Mutating a nanobody against a CsbD-like protein

The target is a CsbD-like domain-containing protein from Alphaproteobacteria.

Target sequence: MNALDDLKADLVKLRGEAEVQVHLATMEAKQEWGNIEAKWNRFVAEAGLHKSGEEIGTALQNLGNELRDAYRRLKKAL

Starting nanobody, numbered sequentially along the chain: QVQLQESGGGLVQPGGSLRLSCAASGDTSSIGSVGWYRQAPGHQRELVAVKGTRGPAIYTESVKGRFTISRDNARKMVYLQMNSLKPEDTAVYYCNAVPPSGDILDPDFYPYWGQGTQVTVSS

The two are predicted to dock like this:
Amino acid sequence: MNALDDLKADLVKLRGEAEVQVHLATMEAKQEWGNIEAKWNRFVAEAGLHKSGEEIGTALQNLGNELRDAYRRLKKAL
Amino acid sequence: QVQLQESGGGLVQPGGSLRLSCAASGDTSSIGSVGWYRQAPGHQRELVAVKGTRGPAIYTESVKGRFTISRDNARKMVYLQMNSLKPEDTAVYYCNAVPPSGDILDPDFYPYWGQGTQVTVSS
């Protein structure tokens, strides 16, 4: 198991938890969800280009960390 | 499996409009977010617009107010309406789709992309 696989697992869990609650949220929270989903789309696109055996690059790790923090902040506000 | 096919690109004068279409086929019931990216020669592919399952569409700053992403689930289509086109918008435009988040844990996972459609805005 590598750093990218661990990051994917964390993000899948956090996204799933946040998504369940966002449909009942304020307009501000729904707007933040839109921003986060754009970052999620970018993350998935970049992760899908990641070659097997290659170390996770700093940019992809940073994008993943930003997503993790964003999901956690949104989940606490809900 | 989802297959994506873009169309609607072409040559247009500055200030003109185009509507790009992206037809989805296969198991489209599991698509989460959809987006448009573009790539000019010598540049990295860049995000243009994304529409998730909830919330507003998100656009890169240079296209806000000019481009609109929309989705017709009944026809399995994604659109990009491009107005007030500029030479800087010249690029190959790619449609993408992101499956449900659990799929990215599959070691065989690959995000869905179309083949691209050329948009050329002549000065």

All structures and binding effects here are computed predictions, not measurements.

1. Can you tell me whether binding improves or worsens with phenylalanine in place of Val50 and asparagine in place of Arg54 in CDR2, plus threonine in place of Val98 and tyrosine in place of Leu105 in CDR3? It is predicted to worsen greatly, and the starting design remains the incumbent. No reliable pose emerges. Both valines lay against the target's Asn41, Arg54 formed a salt bridge with its Glu19, and Leu105 covered its Lys8, Ala9 and Val12. Any of these mutations could be responsible.

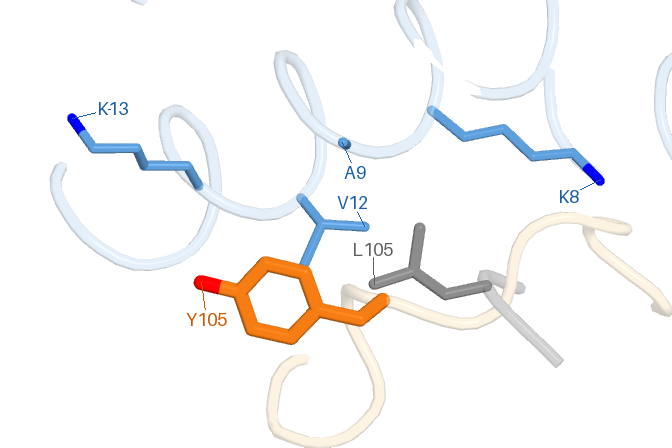
Tyrosine in place of Leu105, laid onto the incumbent's pose near target Lys8, Ala9, Val12 and Lys13, with the old side chain gray, the new orange and target residues blue. Only one of the repeated predictions is pictured each time, with dashes for its possible hydrogen bonds; the text counts only contacts that most of the models share.

2. Should we worry about arginine in place of Gly55 and valine in place of Pro56 in CDR2, with glutamine in place of Gly102 and isoleucine in place of Leu105 in CDR3? Yes, binding is predicted to worsen. Arg55 and Gln102 find no lasting partner, and Val56 only grazes the target's Gln31, where proline rested. Ile105 keeps the target's Val12 but loses Lys8 and Ala9. This thinner packing may outweigh a new hydrogen bond from framework Tyr37 to the backbone of target Arg42.

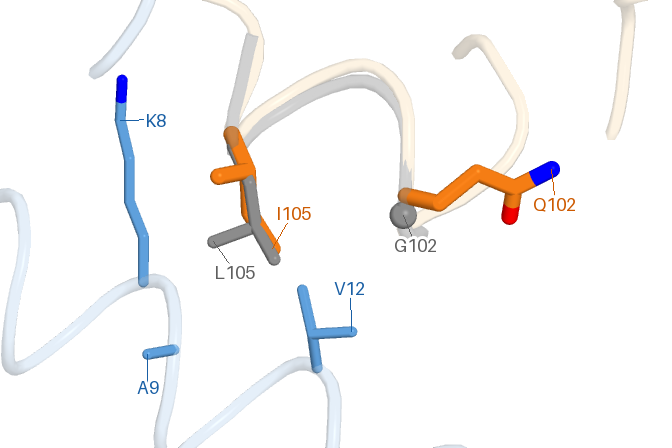
Isoleucine in place of Leu105 and glutamine in place of Gly102, with target Lys8, Ala9 and Val12.

3. How would leucine in place of Phe109, in CDR3, change engagement with the target? It weakens predicted engagement sharply, leaving no dependable pose. The ring sat on the target's Val44, and in this particular arrangement the smaller leucine may cover that hydrophobic spot too poorly.

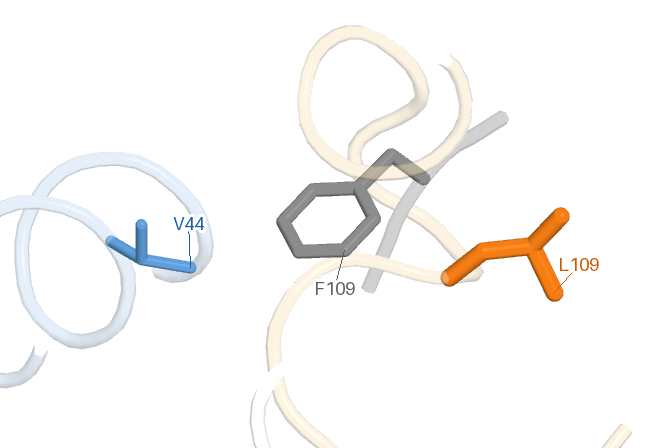
Leucine in place of Phe109, laid onto the incumbent's pose beside target Val44.

4. True or false: with histidine in place of Arg54 in CDR2 and aspartate in place of Asn96 in CDR3, the candidate binds less tightly than the incumbent. True, far less tightly by prediction, and its placement is uncertain. Histidine is shorter than arginine and mostly uncharged, a poor substitute in the salt bridge to target Glu19. Aspartate brings a charge and no side-chain donor where Asn96 hydrogen-bonded to target Asn41. Either could matter.

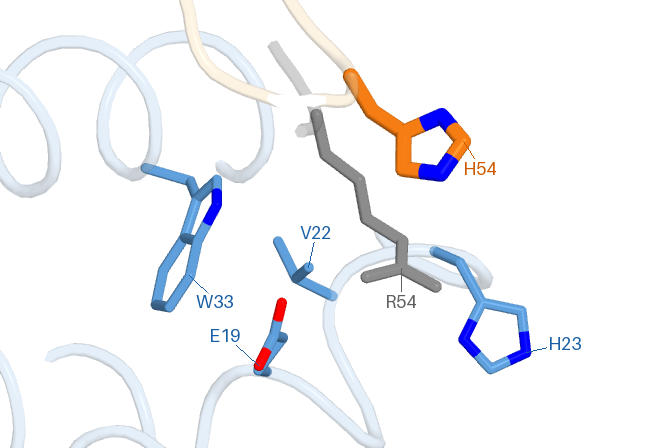
Histidine in place of Arg54, laid onto the incumbent's pose near target Glu19, Val22, His23 and Trp33.

5. Does the candidate with threonine in place of Val50, in CDR2, lose affinity? Yes, predicted affinity falls, and the pose becomes doubtful. Valine nestled against the target's Ala38 and Asn41. Threonine has the same shape but trades a methyl for a hydroxyl, which may lack a partner in this arrangement.

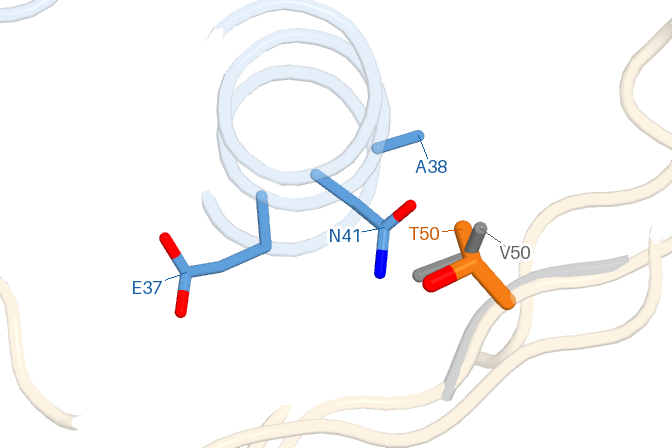
Threonine in place of Val50, laid onto the incumbent's pose near target Glu37, Ala38 and Asn41.

6. Is the association less stable with leucine in place of Arg54 and tyrosine in place of Pro56 in CDR2, plus proline in place of Ile104 and glycine in place of Pro111 in CDR3? Yes, much less stable in the model, with no trustworthy pose. Ile104 touched the target's Lys8, Val12, Trp40 and Val44, and its backbone hydrogen-bonded to Lys8. Proline offers less reach and no backbone NH. The salt bridge to target Glu19 is also removed, so blame cannot be assigned.

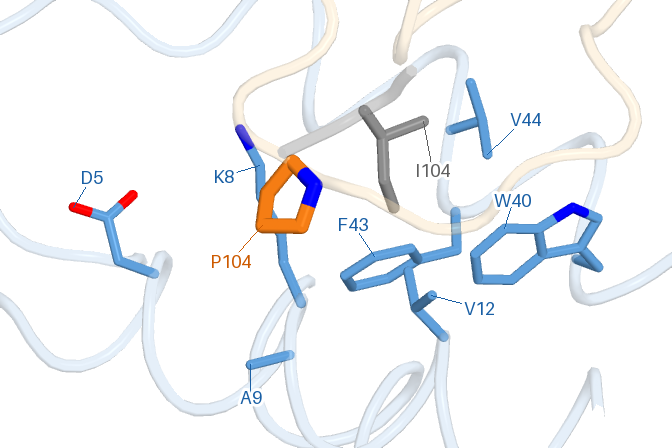
Proline in place of Ile104, laid onto the incumbent's pose near target Lys8, Val12, Trp40 and Val44.

7. Does binding improve or worsen with asparagine in place of Pro56 in CDR2 and, in CDR3, arginine in place of Pro100, alanine in place of Ser101 and leucine in place of Phe109? It is predicted to improve, and this candidate becomes the incumbent. The pose shifts. Asn56 makes a backbone hydrogen bond with target Asn35, position 101 moves from the target's Val12 and Trp40 to its Arg15 and Glu19, and Tyr37 gains a bond to the backbone of target Asn41. Arg100 and Leu109 only brush the target, and Ile104 loses its backbone bond. Leu109 was harmful alone, so its companions evidently change its setting.

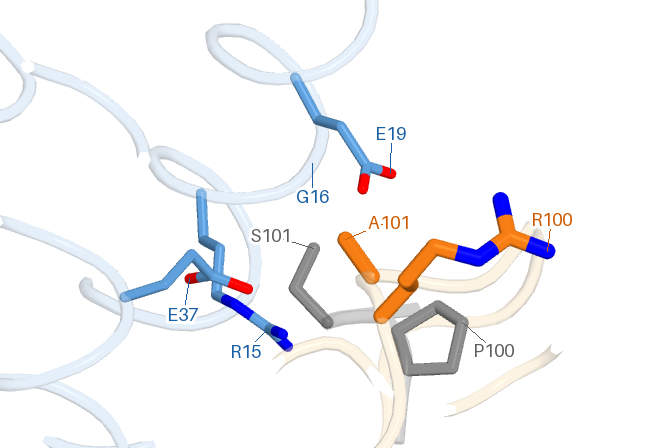
Alanine in place of Ser101 and arginine in place of Pro100, with the old binder laid onto the new pose near target Arg15, Glu19 and Glu37.

8. Is there reason to fear histidine in place of Arg54 and proline in place of Gly55, both in CDR2? Yes, predicted binding is far worse. Since the shift, Arg54 lies along the target's Met27, Lys30 and Gln31. His54 leaves the first two and hydrogen-bonds to target Asn35, while Asn56 loses its own bond there. Pro55 makes no lasting contact and may constrain a turn that glycine allowed.

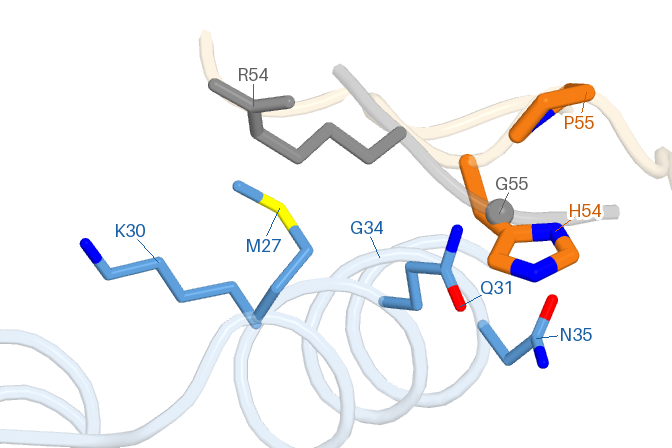
Histidine in place of Arg54 and proline in place of Gly55, with target Met27, Lys30, Gln31 and Asn35.

9. What happens to engagement with isoleucine in place of Gly32 in CDR1 and aspartate in place of Leu105 in CDR3? The model has it weakening. Ile32 gains contact with target Glu37, but neighboring Ser33 stops packing against target Asn41. Leu105 lay on the target's Val12 and Lys13, whereas Asp105 holds nothing steadily, plausibly because a short, charged side chain prefers water to that surface.

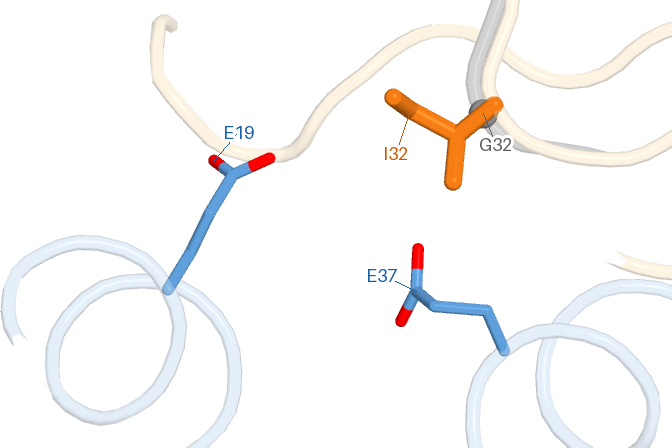
Isoleucine in place of Gly32, with target Glu19 and Glu37.

10. True or false: leucine in place of Arg54 in CDR2, with leucine in place of Ala101 in CDR3, loosens binding. True, the predicted loss is large, and no convincing pose remains. Leu54 shortens the side chain lying along the target's Met27, Lys30 and Gln31. Leu101 adds bulk where alanine fitted against the target's Arg15 and Glu19. Crowding there is plausible, though unproven.

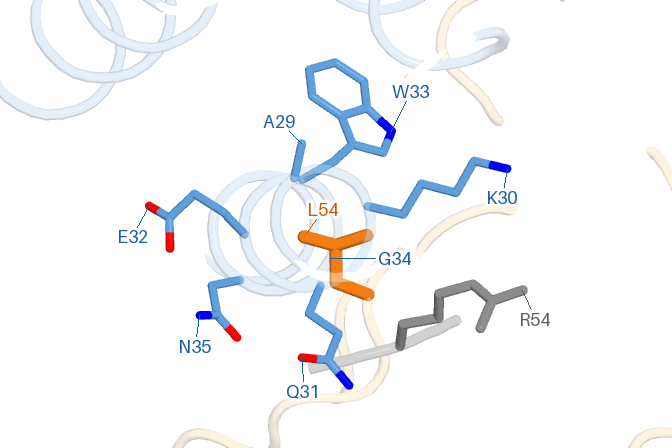
Leucine in place of Arg54, laid onto the incumbent's pose near target Lys30, Gln31 and Asn35.

11. Is affinity lost with glutamate in place of Arg54 in CDR2 and, in CDR3, asparagine in place of Val98, arginine in place of Ala101 and leucine in place of Tyr110? Yes, predicted affinity drops steeply, and the pose is unresolved. The mutations reverse a charge beside target Lys30, make the packing on target Asn41 polar, put a long cation near target Arg15 and remove a ring from target Gly48. Their effects cannot be separated.

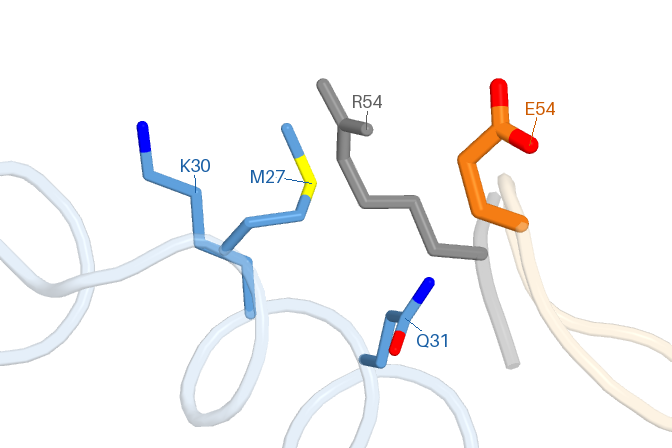
Glutamate in place of Arg54, laid onto the incumbent's pose near target Met27, Lys30 and Gln31.

12. Does glutamate in place of Ser33, in CDR1, make the association less stable? Yes, it is predicted to be much less stable, with no clear pose. Serine both touched and hydrogen-bonded to the target's Asn41. Glutamate is probably too long for that close fit, and the target's Glu37 nearby may repel it.

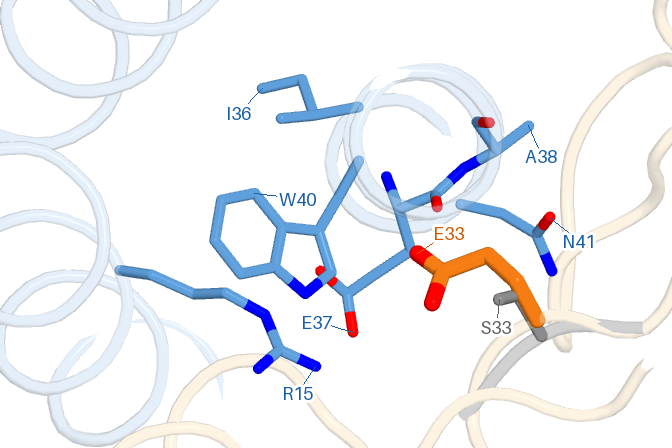
Glutamate in place of Ser33, laid onto the incumbent's pose near target Glu37, Trp40 and Asn41.

13. Can you tell me how binding responds to threonine in place of Val34 and phenylalanine in place of Gly35 in CDR1, arginine in place of Val50 in CDR2, and glycine in place of Leu109 in CDR3? It worsens greatly in the prediction, which settles on no pose. Val34 and Gly35 skimmed the target's Asn41, and Val50 sat against its Ala38, Asn41 and Arg42. Two large side chains may overfill this space, while Gly109 gives up a light touch on target Val44.

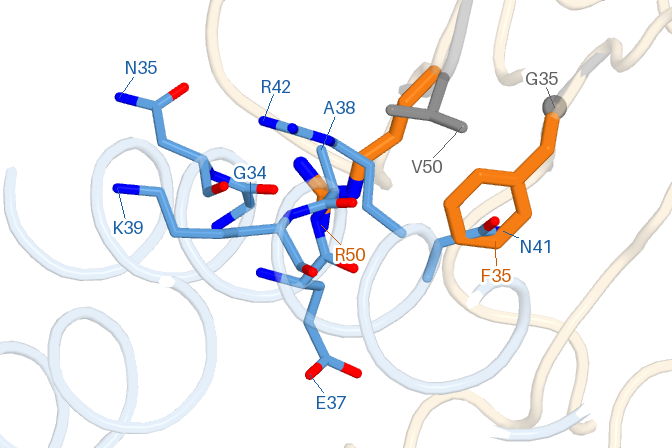
Arginine in place of Val50 and phenylalanine in place of Gly35, laid onto the incumbent's pose near target Ala38, Asn41 and Arg42.

14. Should we worry about threonine in place of Val50, in CDR2, on the present incumbent? No, it is predicted to enhance binding, and it is carried forward. Thr50 keeps valine's packing on the target's Ala38 and Asn41, gives up Arg42, and hydrogen-bonds to the Ala38 backbone. Leu109 also gains contact with target Trp40. This mutation hurt the starting design, so the shifted pose seems to be what gives the hydroxyl a partner.

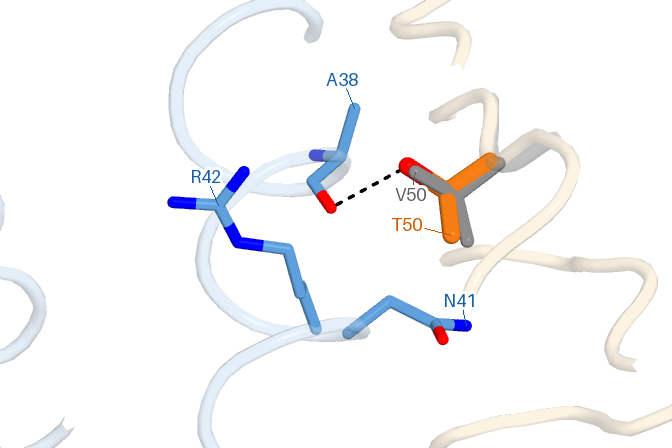
Threonine in place of Val50, with target Ala38, Asn41 and Arg42.

15. How would leucine in place of Arg54 in CDR2, with valine in place of Pro111 in CDR3, change engagement? It strengthens predicted engagement, giving a new incumbent. Leu54 retains the target's Lys30 and Gln31 but not Met27, and Val111 rests on target Val44 as proline did. The contacts do not explain the gain, although removing a positive charge beside Lys30 might help. Leu54's acceptance here makes Leu101 the likelier culprit in candidate 10.

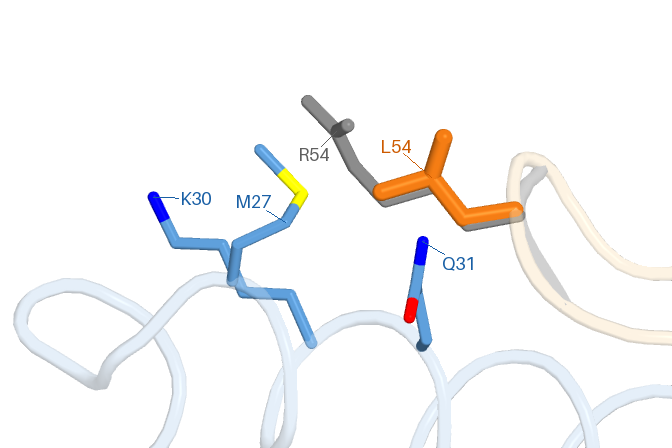
Leucine in place of Arg54, with target Met27, Lys30 and Gln31.

16. True or false: proline in place of Asp106, in CDR3, makes the candidate bind less tightly. False, predicted binding is roughly equal, and the incumbent stays. Aspartate only grazed target Val12, and proline has no steady contact, suggesting that this side chain matters little. Ala101 loses a backbone bond with target Glu19 and Leu109 leaves target Lys8, at no evident cost.

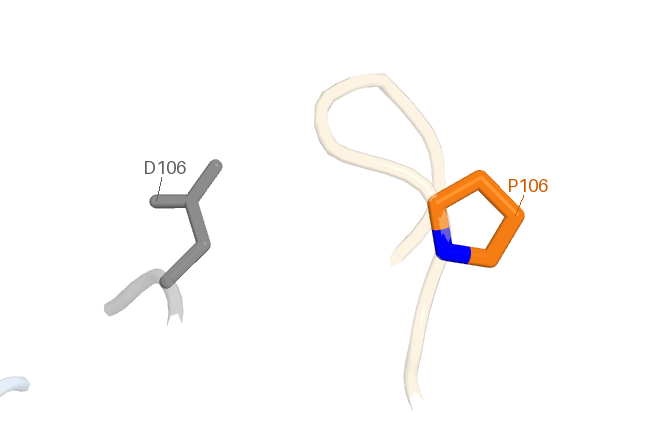
Proline in place of Asp106, with the old binder laid onto the new pose and no target residue close enough to draw.

17. Does affinity fall with serine in place of Gly35 in CDR1 and, in CDR3, isoleucine in place of Val98, tryptophan in place of Ala101 and tryptophan in place of Tyr110? Yes, computed affinity falls a long way, with no credible pose. Every mutation adds bulk, near the target's Asn41, Val44, or Arg15 and Glu19. Trp101 is the largest increase and fits the suspicion that this position has little room, but it is not tested alone.

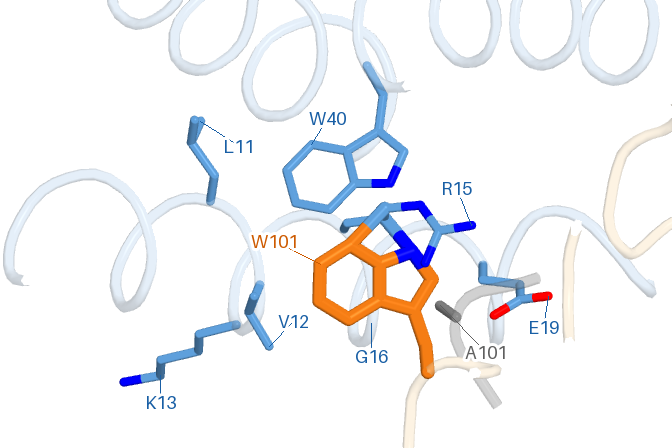
Tryptophan in place of Ala101, with target Val12, Arg15, Glu19 and Trp40.

18. Is the complex less stable with glutamine in place of Leu54 in CDR2 and, in CDR3, aspartate in place of Val98, valine in place of Leu109 and tryptophan in place of Val111? Yes, far less stable by prediction, and the pose is uncertain. All three CDR3 residues touched target Val44, with Leu109 also reaching the target's Lys8, Trp40 and Phe43. Adding charge, shortening one side chain and enlarging another could each spoil this largely hydrophobic fit. Gln54 meanwhile makes the contact with target Lys30 and Gln31 more polar.

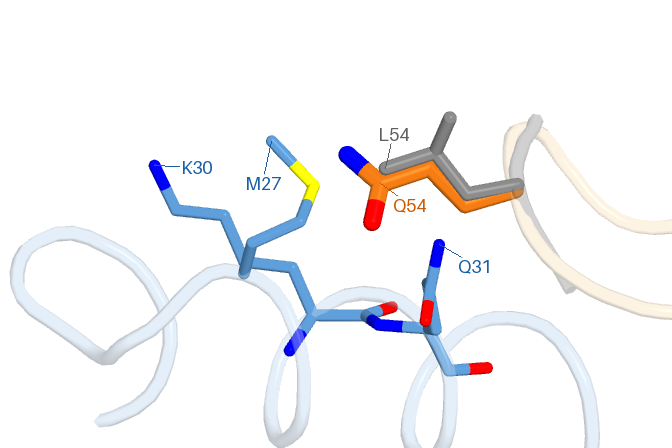
Glutamine in place of Leu54, laid onto the incumbent's pose near target Met27, Lys30 and Gln31.

19. Does binding improve or worsen with arginine in place of Leu54 and proline in place of Asn56 in CDR2, plus isoleucine in place of Pro107 and phenylalanine in place of Leu109 in CDR3? It is predicted to worsen. Arg54 regains target Met27, Ile107 settles on target Ala9, and Phe109 adds target Val12. However, Pro56 loses the backbone hydrogen bond with target Asn35, and framework Arg45 leaves target Leu49. Those losses may outweigh the extra packing.

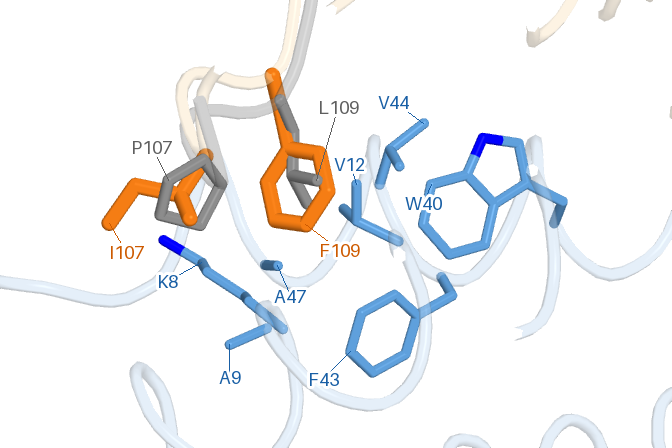
Phenylalanine in place of Leu109 and isoleucine in place of Pro107, with target Ala9, Val12, Trp40, Phe43 and Val44.

The best design is candidate 15, which has a confidently modelled interface and far better predicted binding than the start. It carries Thr50, Leu54, Asn56, Arg100, Ala101, Leu109 and Val111.

Final sequence: QVQLQESGGGLVQPGGSLRLSCAASGDTSSIGSVGWYRQAPGHQRELVATKGTLGNAIYTESVKGRFTISRDNARKMVYLQMNSLKPEDTAVYYCNAVPRAGDILDPDLYVYWGQGTQVTVSS

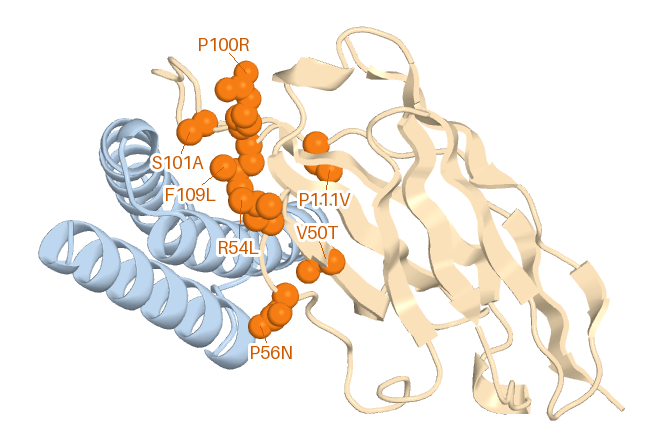
The whole final complex, with the target pale blue, the binder pale orange and side chains that differ from the start as orange spheres.

What does this target want? The predictions favor a close fit around its Asn41, with hydrogen bonds from the binder's Ser33, Tyr37 and Asn96 and packing from compact Val98. In the final pose they also favor bonds involving backbone atoms: Thr50 with target Ala38, Asn56 with target Asn35, and Pro99 with target Arg15. Hydrophobic side chains suit the surface around the target's Trp40, Phe43, Val44 and Ala45, which Leu109, Val111 and framework Trp113 cover between them. Leucine at 54 suits the target's Lys30 and Gln31, and small alanine at 101 suits its Arg15 and Glu19.

The predictions disfavor glutamate at binder position 33. Less certainly, since these came only in combinations, they disfavor bulk at 35, 50 and 101 and acidic residues at 96, 98 and 105. They also favor judging each side chain in its pose, since Thr50 and Leu109 each hurt the starting design and both belong to the best one.